Fitting a nanobody to a bacterial GIY-YIG nuclease

Nonpolar side chains gain from being buried, while charged and polar groups pay for leaving water unless they find a partner. A binder must satisfy both on a GIY-YIG nuclease family protein from Escherichia coli, at a site where aromatic and aliphatic residues lie among acids, amides and a lysine. All structures here are predictions, and the binding outcomes are computed from them, not measured.

The target sequence is MKQQYLYLVYAVNRHTGNNAIKLGFTTNPSQRLQQLCKRNKHWQYSAMAVFKHPTKNYVKDDEQRIHEHFKRDRISSSYSFSESPTEHYNSYIDVDIFNTLIKLGYEWVNAPIQQQVPQSAMFEWC

The starting nanobody sequence is QVQLVESGGGLVQAGGSLRLSCAASGITSSINAMGWYRQAPGKERELVAGITIEEGITYYADSVKGRFTISRDNAKNTVYLQMNSLKPEDTAVYYCAALALGGSLREYWGQGTQVTVSS

Here is the predicted structure of the unmutated complex.
């Protein structure tokens, strides 16, 4: 089984200018960011933080538990126009989600995405 | 803006010790974690050790557990890496890093400091 990672990615709503974050999992963080940028007309994504668990290769269950824990902080459905409105949160809880990841034993790591990301990628990935 | 400055690298014989320091300056109140990464020639950069600022939780790569200790001085926004029982495979450039959150994500990296462990 390939190593799975959890990620946080920042988003700006293209219609309202509102800030959000998305929590997800992937086996390939750089490919996931490219997919998000290409497929979503409503959100502009940038700045991804990637997390690895030192002893778990399968992390989808932890992602689901975190989504359930923060469900009250999800973006209102009345302002969600695309797929996966339940995966976007108000950006102000980014620290709380980060702390939860660390408490679950995840380690903040830099994804090996250097071939597909410009040197200024922290602000303008898409 | 945050600036990170590493110090304490050098040449040491196997079995010896070194202590690395990383001083953070600038707007440091948004830093949520700091850590050390290393990169040997021809290898990918890897996590060595990290510490969370708010909760003080430490974590280590398996290859350094029991030999390296990360710590911090809250008053000075400085983190340390105490490296004991050094091995030739610990030879690398060591980078300090900081992760800042709070409505955006920023990663800050130091310039790196060389650690060379001779047998």
């Amino acid at each position: 089984m390939k190593q799975q990672y959890l990620y946080l990615v920042y988003a700006v709503n293209r219609h309202t200018g509102n800030n959000a974050i998305k929590l997800g999992f992937t086996t390939n963080p750089s490919q996931r960011l490219q997919q998000l940028c290409k497929r979503n007309k409503h959100w502009q994504y940038s700045a991804m933080a990637v997390f690895k668990h030192p002893t778990k290769n399968y992390v989808k269950d932890d992602e689901q538990r975190i989504h359930e824990h923060f469900k009250r902080d999800r973006i209102s459905s009345s302002y969600s126009f695309s797929e996966s409105p339940t995966e976007h949160y108000n950006s102000y809880i980014d620290v709380d989600i980060f702390n939860t990841l660390i408490k679950l034993g995840y380690e903040w790591v830099n994804a090996p995405i250097q071939q597909q990301v410009p040197q200024s990628a922290m602000f303008e990935w898409c | 803006q945050v600036q990170l400055v590493e110090s304490g690298g050098g040449l040491v014989q196997a079995g010896g010790s070194l202590r690395l320091s990383c001083a953070a300056s600038g707007i440091t109140s948004s830093i949520n974690a700091m850590g050390w990464y290393r990169q040997a020639p021809g290898k990918e950069r890897e996590l060595v050790a990290g510490i969370t600022i708010e909760e003080g939780i430490t974590y280590y790569a398996d290859s350094v557990k029991g030999r390296f200790t990360i710590s911090r001085d809250n008053a000075k926004n400085t983190v340390y890496l105490q490296m004991n029982s050094l091995k030739p495979e610990d030879t690398a450039v060591y980078y300090c890093a900081a992760l800042a959150l709070g409505g955006s994500l920023r990663e800050y990296w130091g310039q790196g400091t060389q650690v060379t462990v001779s047998s």

Numbering runs sequentially along each chain, without an antibody numbering scheme. Every change is in the binder, and target residues are identified as such. Each mutant is built on and compared with the baseline, the best design so far, which is initially the starting nanobody.

How does predicted binding respond to G103R and L105F in CDR3? It is about unchanged, so the baseline stays. F105 keeps the leucine's contacts with target Y10, A47 and A49 and adds L8 and M48. R103 trades a backbone hydrogen bond to target D94 for packing against target N19. The pose shifts and binder Y59 and A97 lose contacts, so gains and losses may cancel.

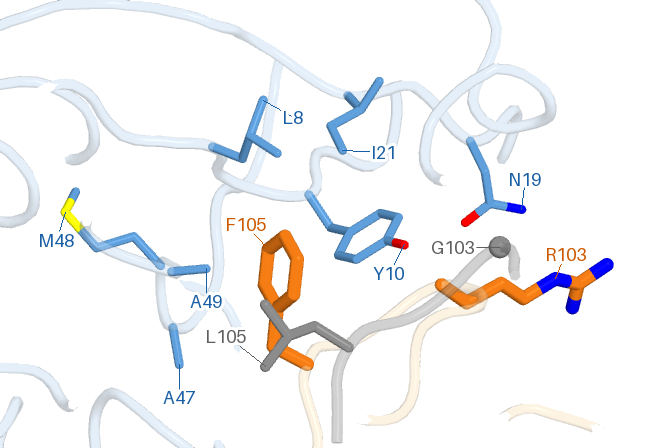
L105F and G103R near target L8, Y10, N19 and A49, with old side chains gray, new ones orange and target residues blue. Throughout, dashed lines are the polar contacts of just the one model drawn; the description keeps to bonds found in a majority of the models.

Would L101M with E107K, both in CDR3, be a predicted gain or loss? A large loss. Binder L101 sat against target D94, V95 and F98, and binder E107 against target W108, but the mutant cannot be placed reliably. Losing leucine's branched shape or reversing the charge could be responsible.

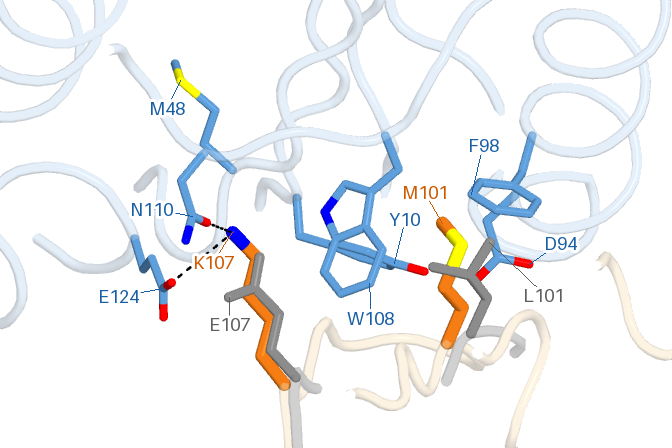
E107K and L101M near target D94, F98, W108 and N110.

Do L101Y and E107F bring about stronger predicted binding? No, it weakens greatly. The same contacts are at stake, and again no convincing complex emerges. Rings can pack well against target F98 and W108 in principle, but these positions may lack the room or the geometry.

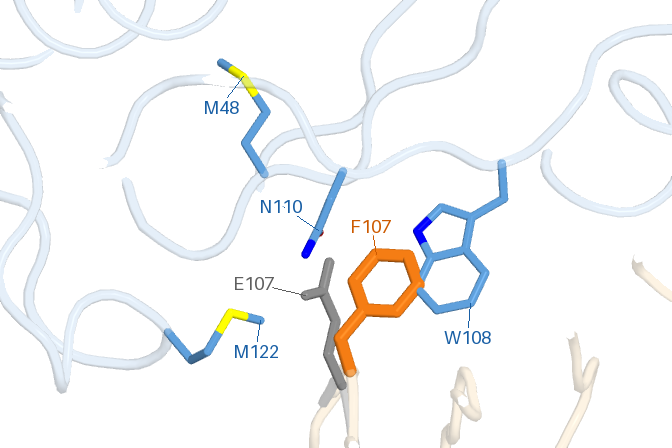
E107F, laid onto the earlier design's pose, near target M48, W108 and N110.

Does A33V in CDR1, with G103P, R106K and E107D in CDR3, give better predicted affinity? No, about equal, and nothing is carried forward. V33 still touches target F98, P103 exchanges the bond to target D94 for contact with N19, and position 106 remains without a steady partner. D107 keeps the negative charge but meets target P112 instead of W108. Binder E55 swaps its salt bridge with target K103 for a hydrogen bond to N99, one more apparently even trade.

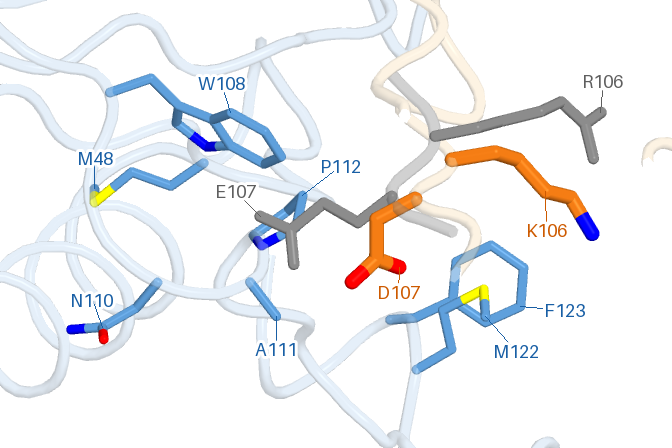
E107D and R106K near target W108, P112 and M122.

With A98D and L105R in CDR3, is the nanobody expected to hold on as well as before? No, far less well, and its placement becomes uncertain. A98 only grazed target W108, while L105 rested on target Y10, A47 and A49. Both changes put charge near largely nonpolar surface, where shedding water is probably costly.

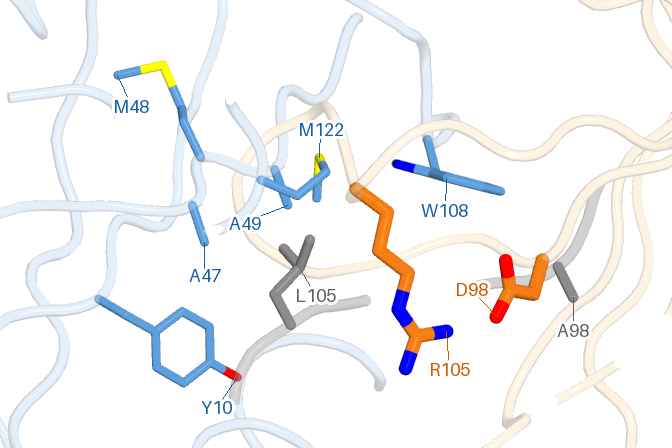
L105R and A98D, laid onto the earlier design's pose, near target Y10, A47, A49 and W108.

Does N32R in CDR1 with E55I in CDR2 leave less predicted affinity? Yes, plainly less. N32 lay against target F98, and E55 formed a salt bridge with target K103, which isoleucine cannot do. With no trustworthy pose, that loss cannot be separated from the effect of a long, charged arginine.

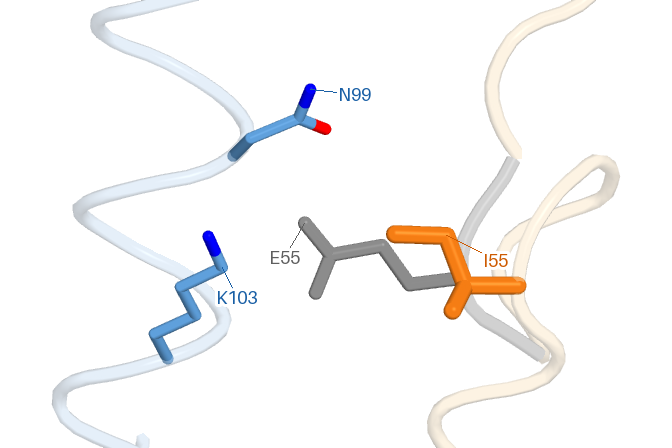
E55I, laid onto the earlier design's pose, near target N99 and K103.

What is the predicted outcome of N32R paired with G102Q in CDR3? Greatly impaired binding. The backbone of G102 bonded to target D94, and the mutant has no dependable pose. Glycine permits turns and close approaches that glutamine may not, although the arginine beside target F98 is also suspect.

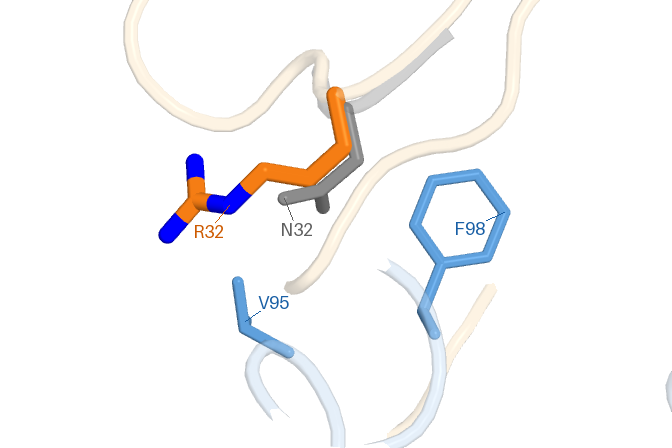
N32R, laid onto the earlier design's pose, near target V95 and F98.

Would L105A with E107Q count as a gain or a loss in the model? A large loss, with no settled binding geometry. Alanine removes most of the side chain that covered target Y10, A47 and A49, plausibly leaving a gap. Glutamine keeps the size of the residue beside target W108 but removes its charge, which could also matter.

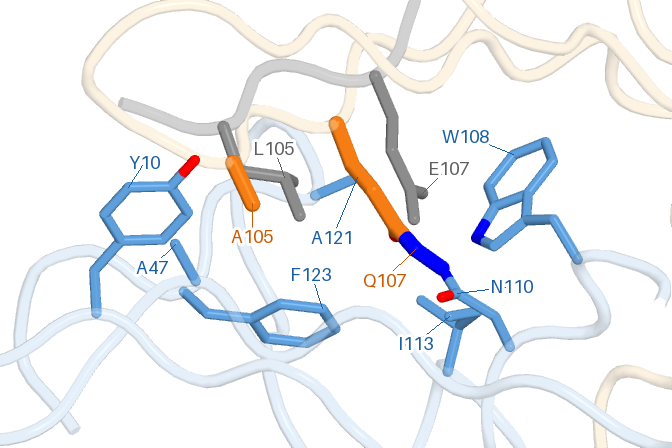
E107Q and L105A near target Y10, A47 and W108.

Is binding predicted to strengthen with T52P in CDR2 and S104K in CDR3? No, it weakens sharply. T52 touched target I102, and the backbone of S104 bonded to target Y10. Proline may distort CDR2, or lysine may sit badly beside the tyrosine, but the model is too uncertain to tell.

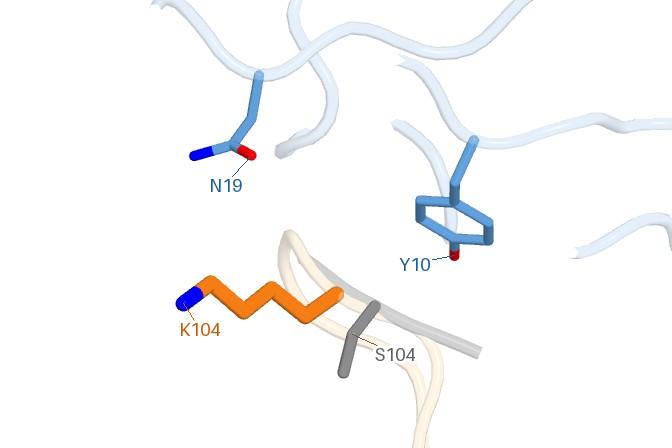
S104K near target Y10 and N19.

Do A33W and G103R improve predicted affinity? Yes, and this mutant becomes the baseline. Where alanine reached only target F98, tryptophan spans F98, I102 and W108. R103 again exchanges the bond to target D94 for contact with N19. Binder Y59 gains a hydrogen bond to target E107, binder G102 gains one to target Y10, and binder W109 replaces A97 against target W108. A broad ring joining three nonpolar residues is an appealing explanation, but neither change is tested alone.

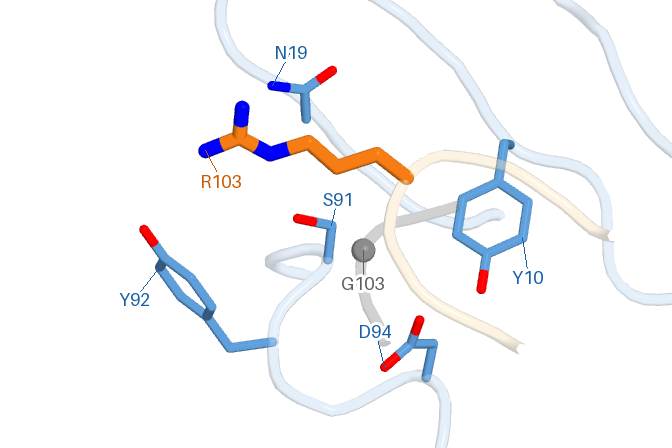
G103R near target Y10, N19 and D94.

Does a mutant with I57Y in CDR2 and S104F hold on as well in the prediction? No, much less well. Y57 keeps target N99 and K103 but loses I102, while F104 meets target M122 instead of brushing Y10 and A47. Binder L101 and G102 both lose target D94, and R103 loses target N19, suggesting that the added bulk disturbs the seating of CDR3.

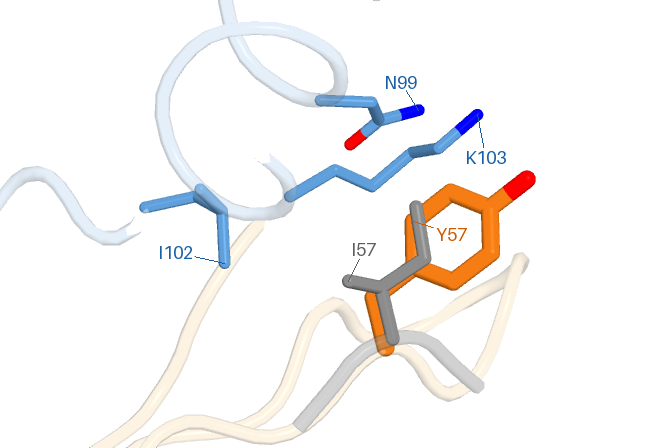
I57Y near target N99, I102 and K103.

Is less affinity predicted after the CDR3 changes L101I, G102S, R103S and L105T? Yes, far less, and no pose is credible. In the baseline, these positions engage target Y10, N19, A47, A49 and the D94, V95 and F98 cluster. Isoleucine branches nearer the backbone than leucine, serine is less flexible than glycine, and threonine offers less nonpolar surface than leucine. Any of these could unsettle the loop.

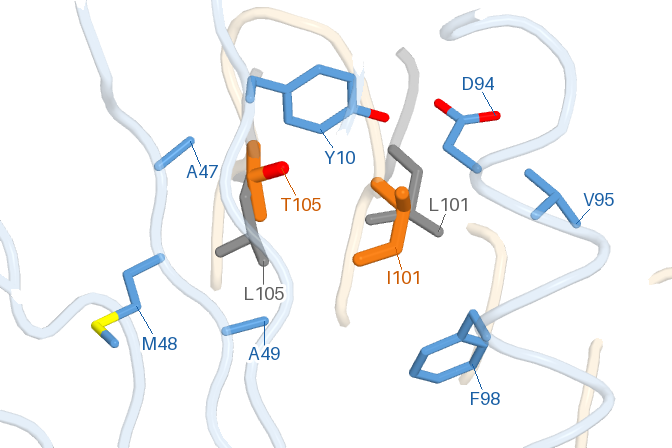
L101I and L105T near target Y10, A49, V95 and F98.

How would you characterise predicted binding with S104L and L105F? It improves, and both changes enter the baseline. S104 scarcely met target Y10 and A47, whereas L104 reaches target W125. F105 keeps target Y10 and A49, gives up A47 and adds L8 and V9, while binder R103 loses target N19. Wider nonpolar coverage probably helps, though the earlier neutral mutant containing L105F cautions against crediting phenylalanine alone.

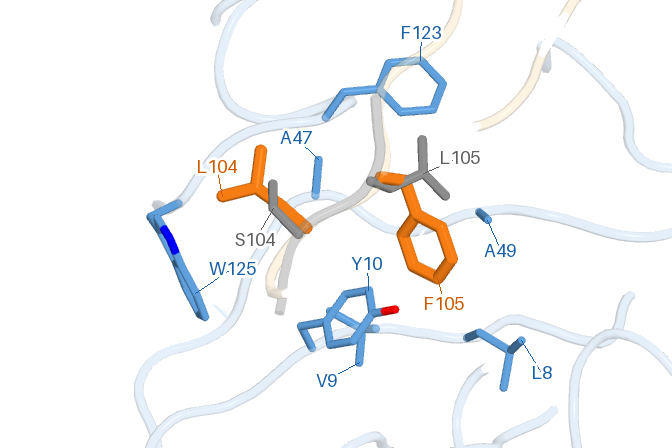
L105F and S104L near target L8, V9, Y10, A49 and W125.

Are A98M and L99I in CDR3 a computed gain or loss? A large loss. M98 lacks even alanine's faint contact with target W108, but I99 touches target F98 and W108 just as leucine did. Binder I57 loses target N99, and binder Y59 loses target G105. These modest differences do not explain so large a drop.

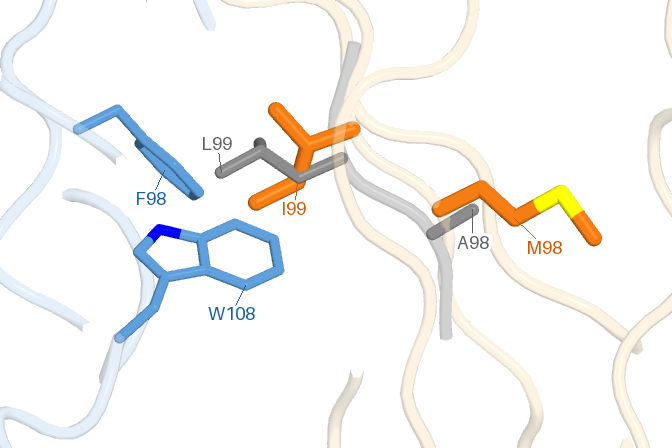
L99I and A98M near target F98 and W108.

Should L104V with F105M bring stronger binding, according to the model? No, it is plainly weaker. The shorter valine loses target W125 and only skims M122. Methionine keeps target Y10 and A49 but exchanges L8 and V9 for A47 and F123, and binder L101 loses target D94. Both replacements are nonpolar, so reach and shape seem to matter too.

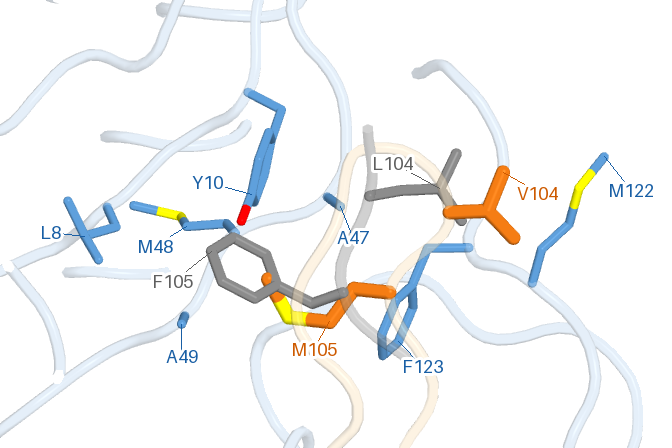
F105M and L104V near target L8, Y10, M122 and F123.

Does M34R in CDR1, with E55D, I57T and Y59H in CDR2, give better predicted affinity? Yes, and all four join the baseline. Position 34 has no steady target contact before or after. E55 had been hydrogen bonding to target N99, whereas D55 packs there and forms a salt bridge with target K103. T57 keeps only target K103, releasing N99 and I102, and H59 preserves the contact with target G105 and the hydrogen bond to target E107. Binder N32 now bonds to target N99, and binder T52 gains target F98 and N99. Smaller CDR2 side chains may let the loop settle better, though individual contributions are unresolved.

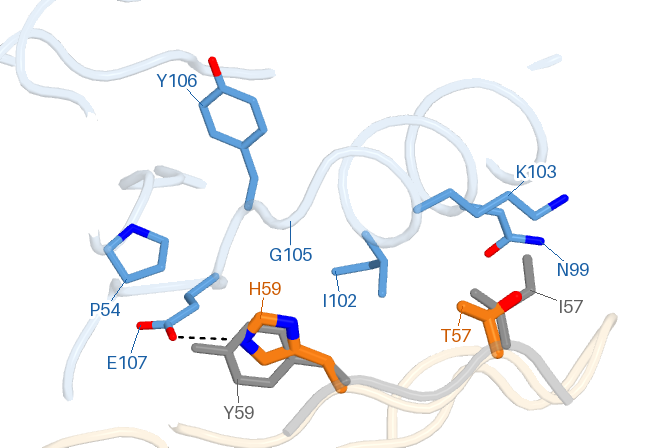
Y59H and I57T near target N99, K103, G105 and E107.

With L104N, F105P, R106Y and Y108W in CDR3, is the predicted hold as good as before? No, it is far poorer. N104 loses target W125, and P105 keeps target Y10 but trades L8 and A49 for F123. Y106 adds only a glancing contact with target F123, and binder position 108 still has no steady partner. The pose shifts, binder N32 loses its bond to target N99, and binder E54 approaches target D96, a like charge. Lost packing and repulsion probably both contribute.

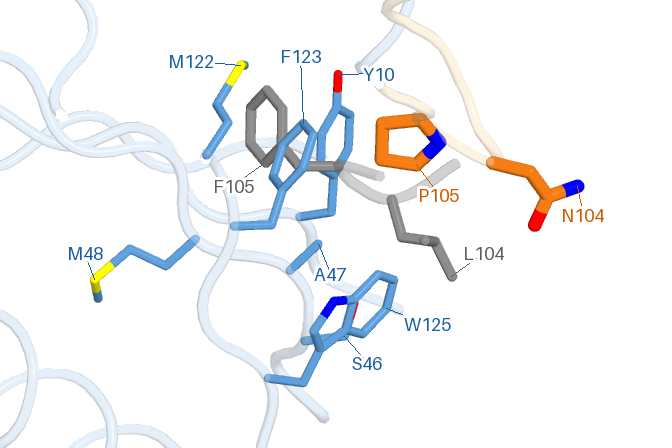
F105P and L104N near target Y10, A47, F123 and W125.

The best design overall carries A33W, M34R, E55D, I57T, Y59H, G103R, S104L and L105F. Its modelled interface is confident, and it is predicted to bind far better than the starting nanobody.

Its sequence is QVQLVESGGGLVQAGGSLRLSCAASGITSSINWRGWYRQAPGKERELVAGITIEDGTTHYADSVKGRFTISRDNAKNTVYLQMNSLKPEDTAVYYCAALALGRLFREYWGQGTQVTVSS

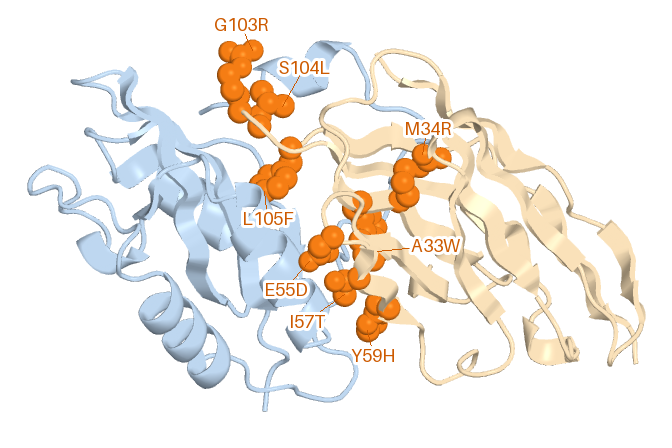
The whole final complex, with the target pale blue, the binder pale orange and side chains that differ from the start as orange spheres.

What does this target want from a binder? The predictions favor nonpolar coverage of two patches. Target V95, F98, I102 and W108 are met by a large ring at binder position 33 and leucines at 99 and 101, with framework Y37 and W109 also against target W108. Target L8, Y10, A49 and W125 suit an aromatic side chain at binder 105 and a leucine at 104. Binder G102 supplies backbone hydrogen bonds to target Y10 and D94.

Around those patches, the predictions favor polar partners: binder N32 and E54 for target N99, an acid at binder 55 for target K103, a compact threonine at 57, and a hydrogen-bonding ring at 59 for target E107. Binder 103 tolerates several residues, while binder 107 fares well only in designs that keep it acidic. The models discourage charged or small residues at binder 105, arginine at 32, and replacing A98, L99, L101 or G102. Since every mutant combines changes, these preferences are inferences about individual positions.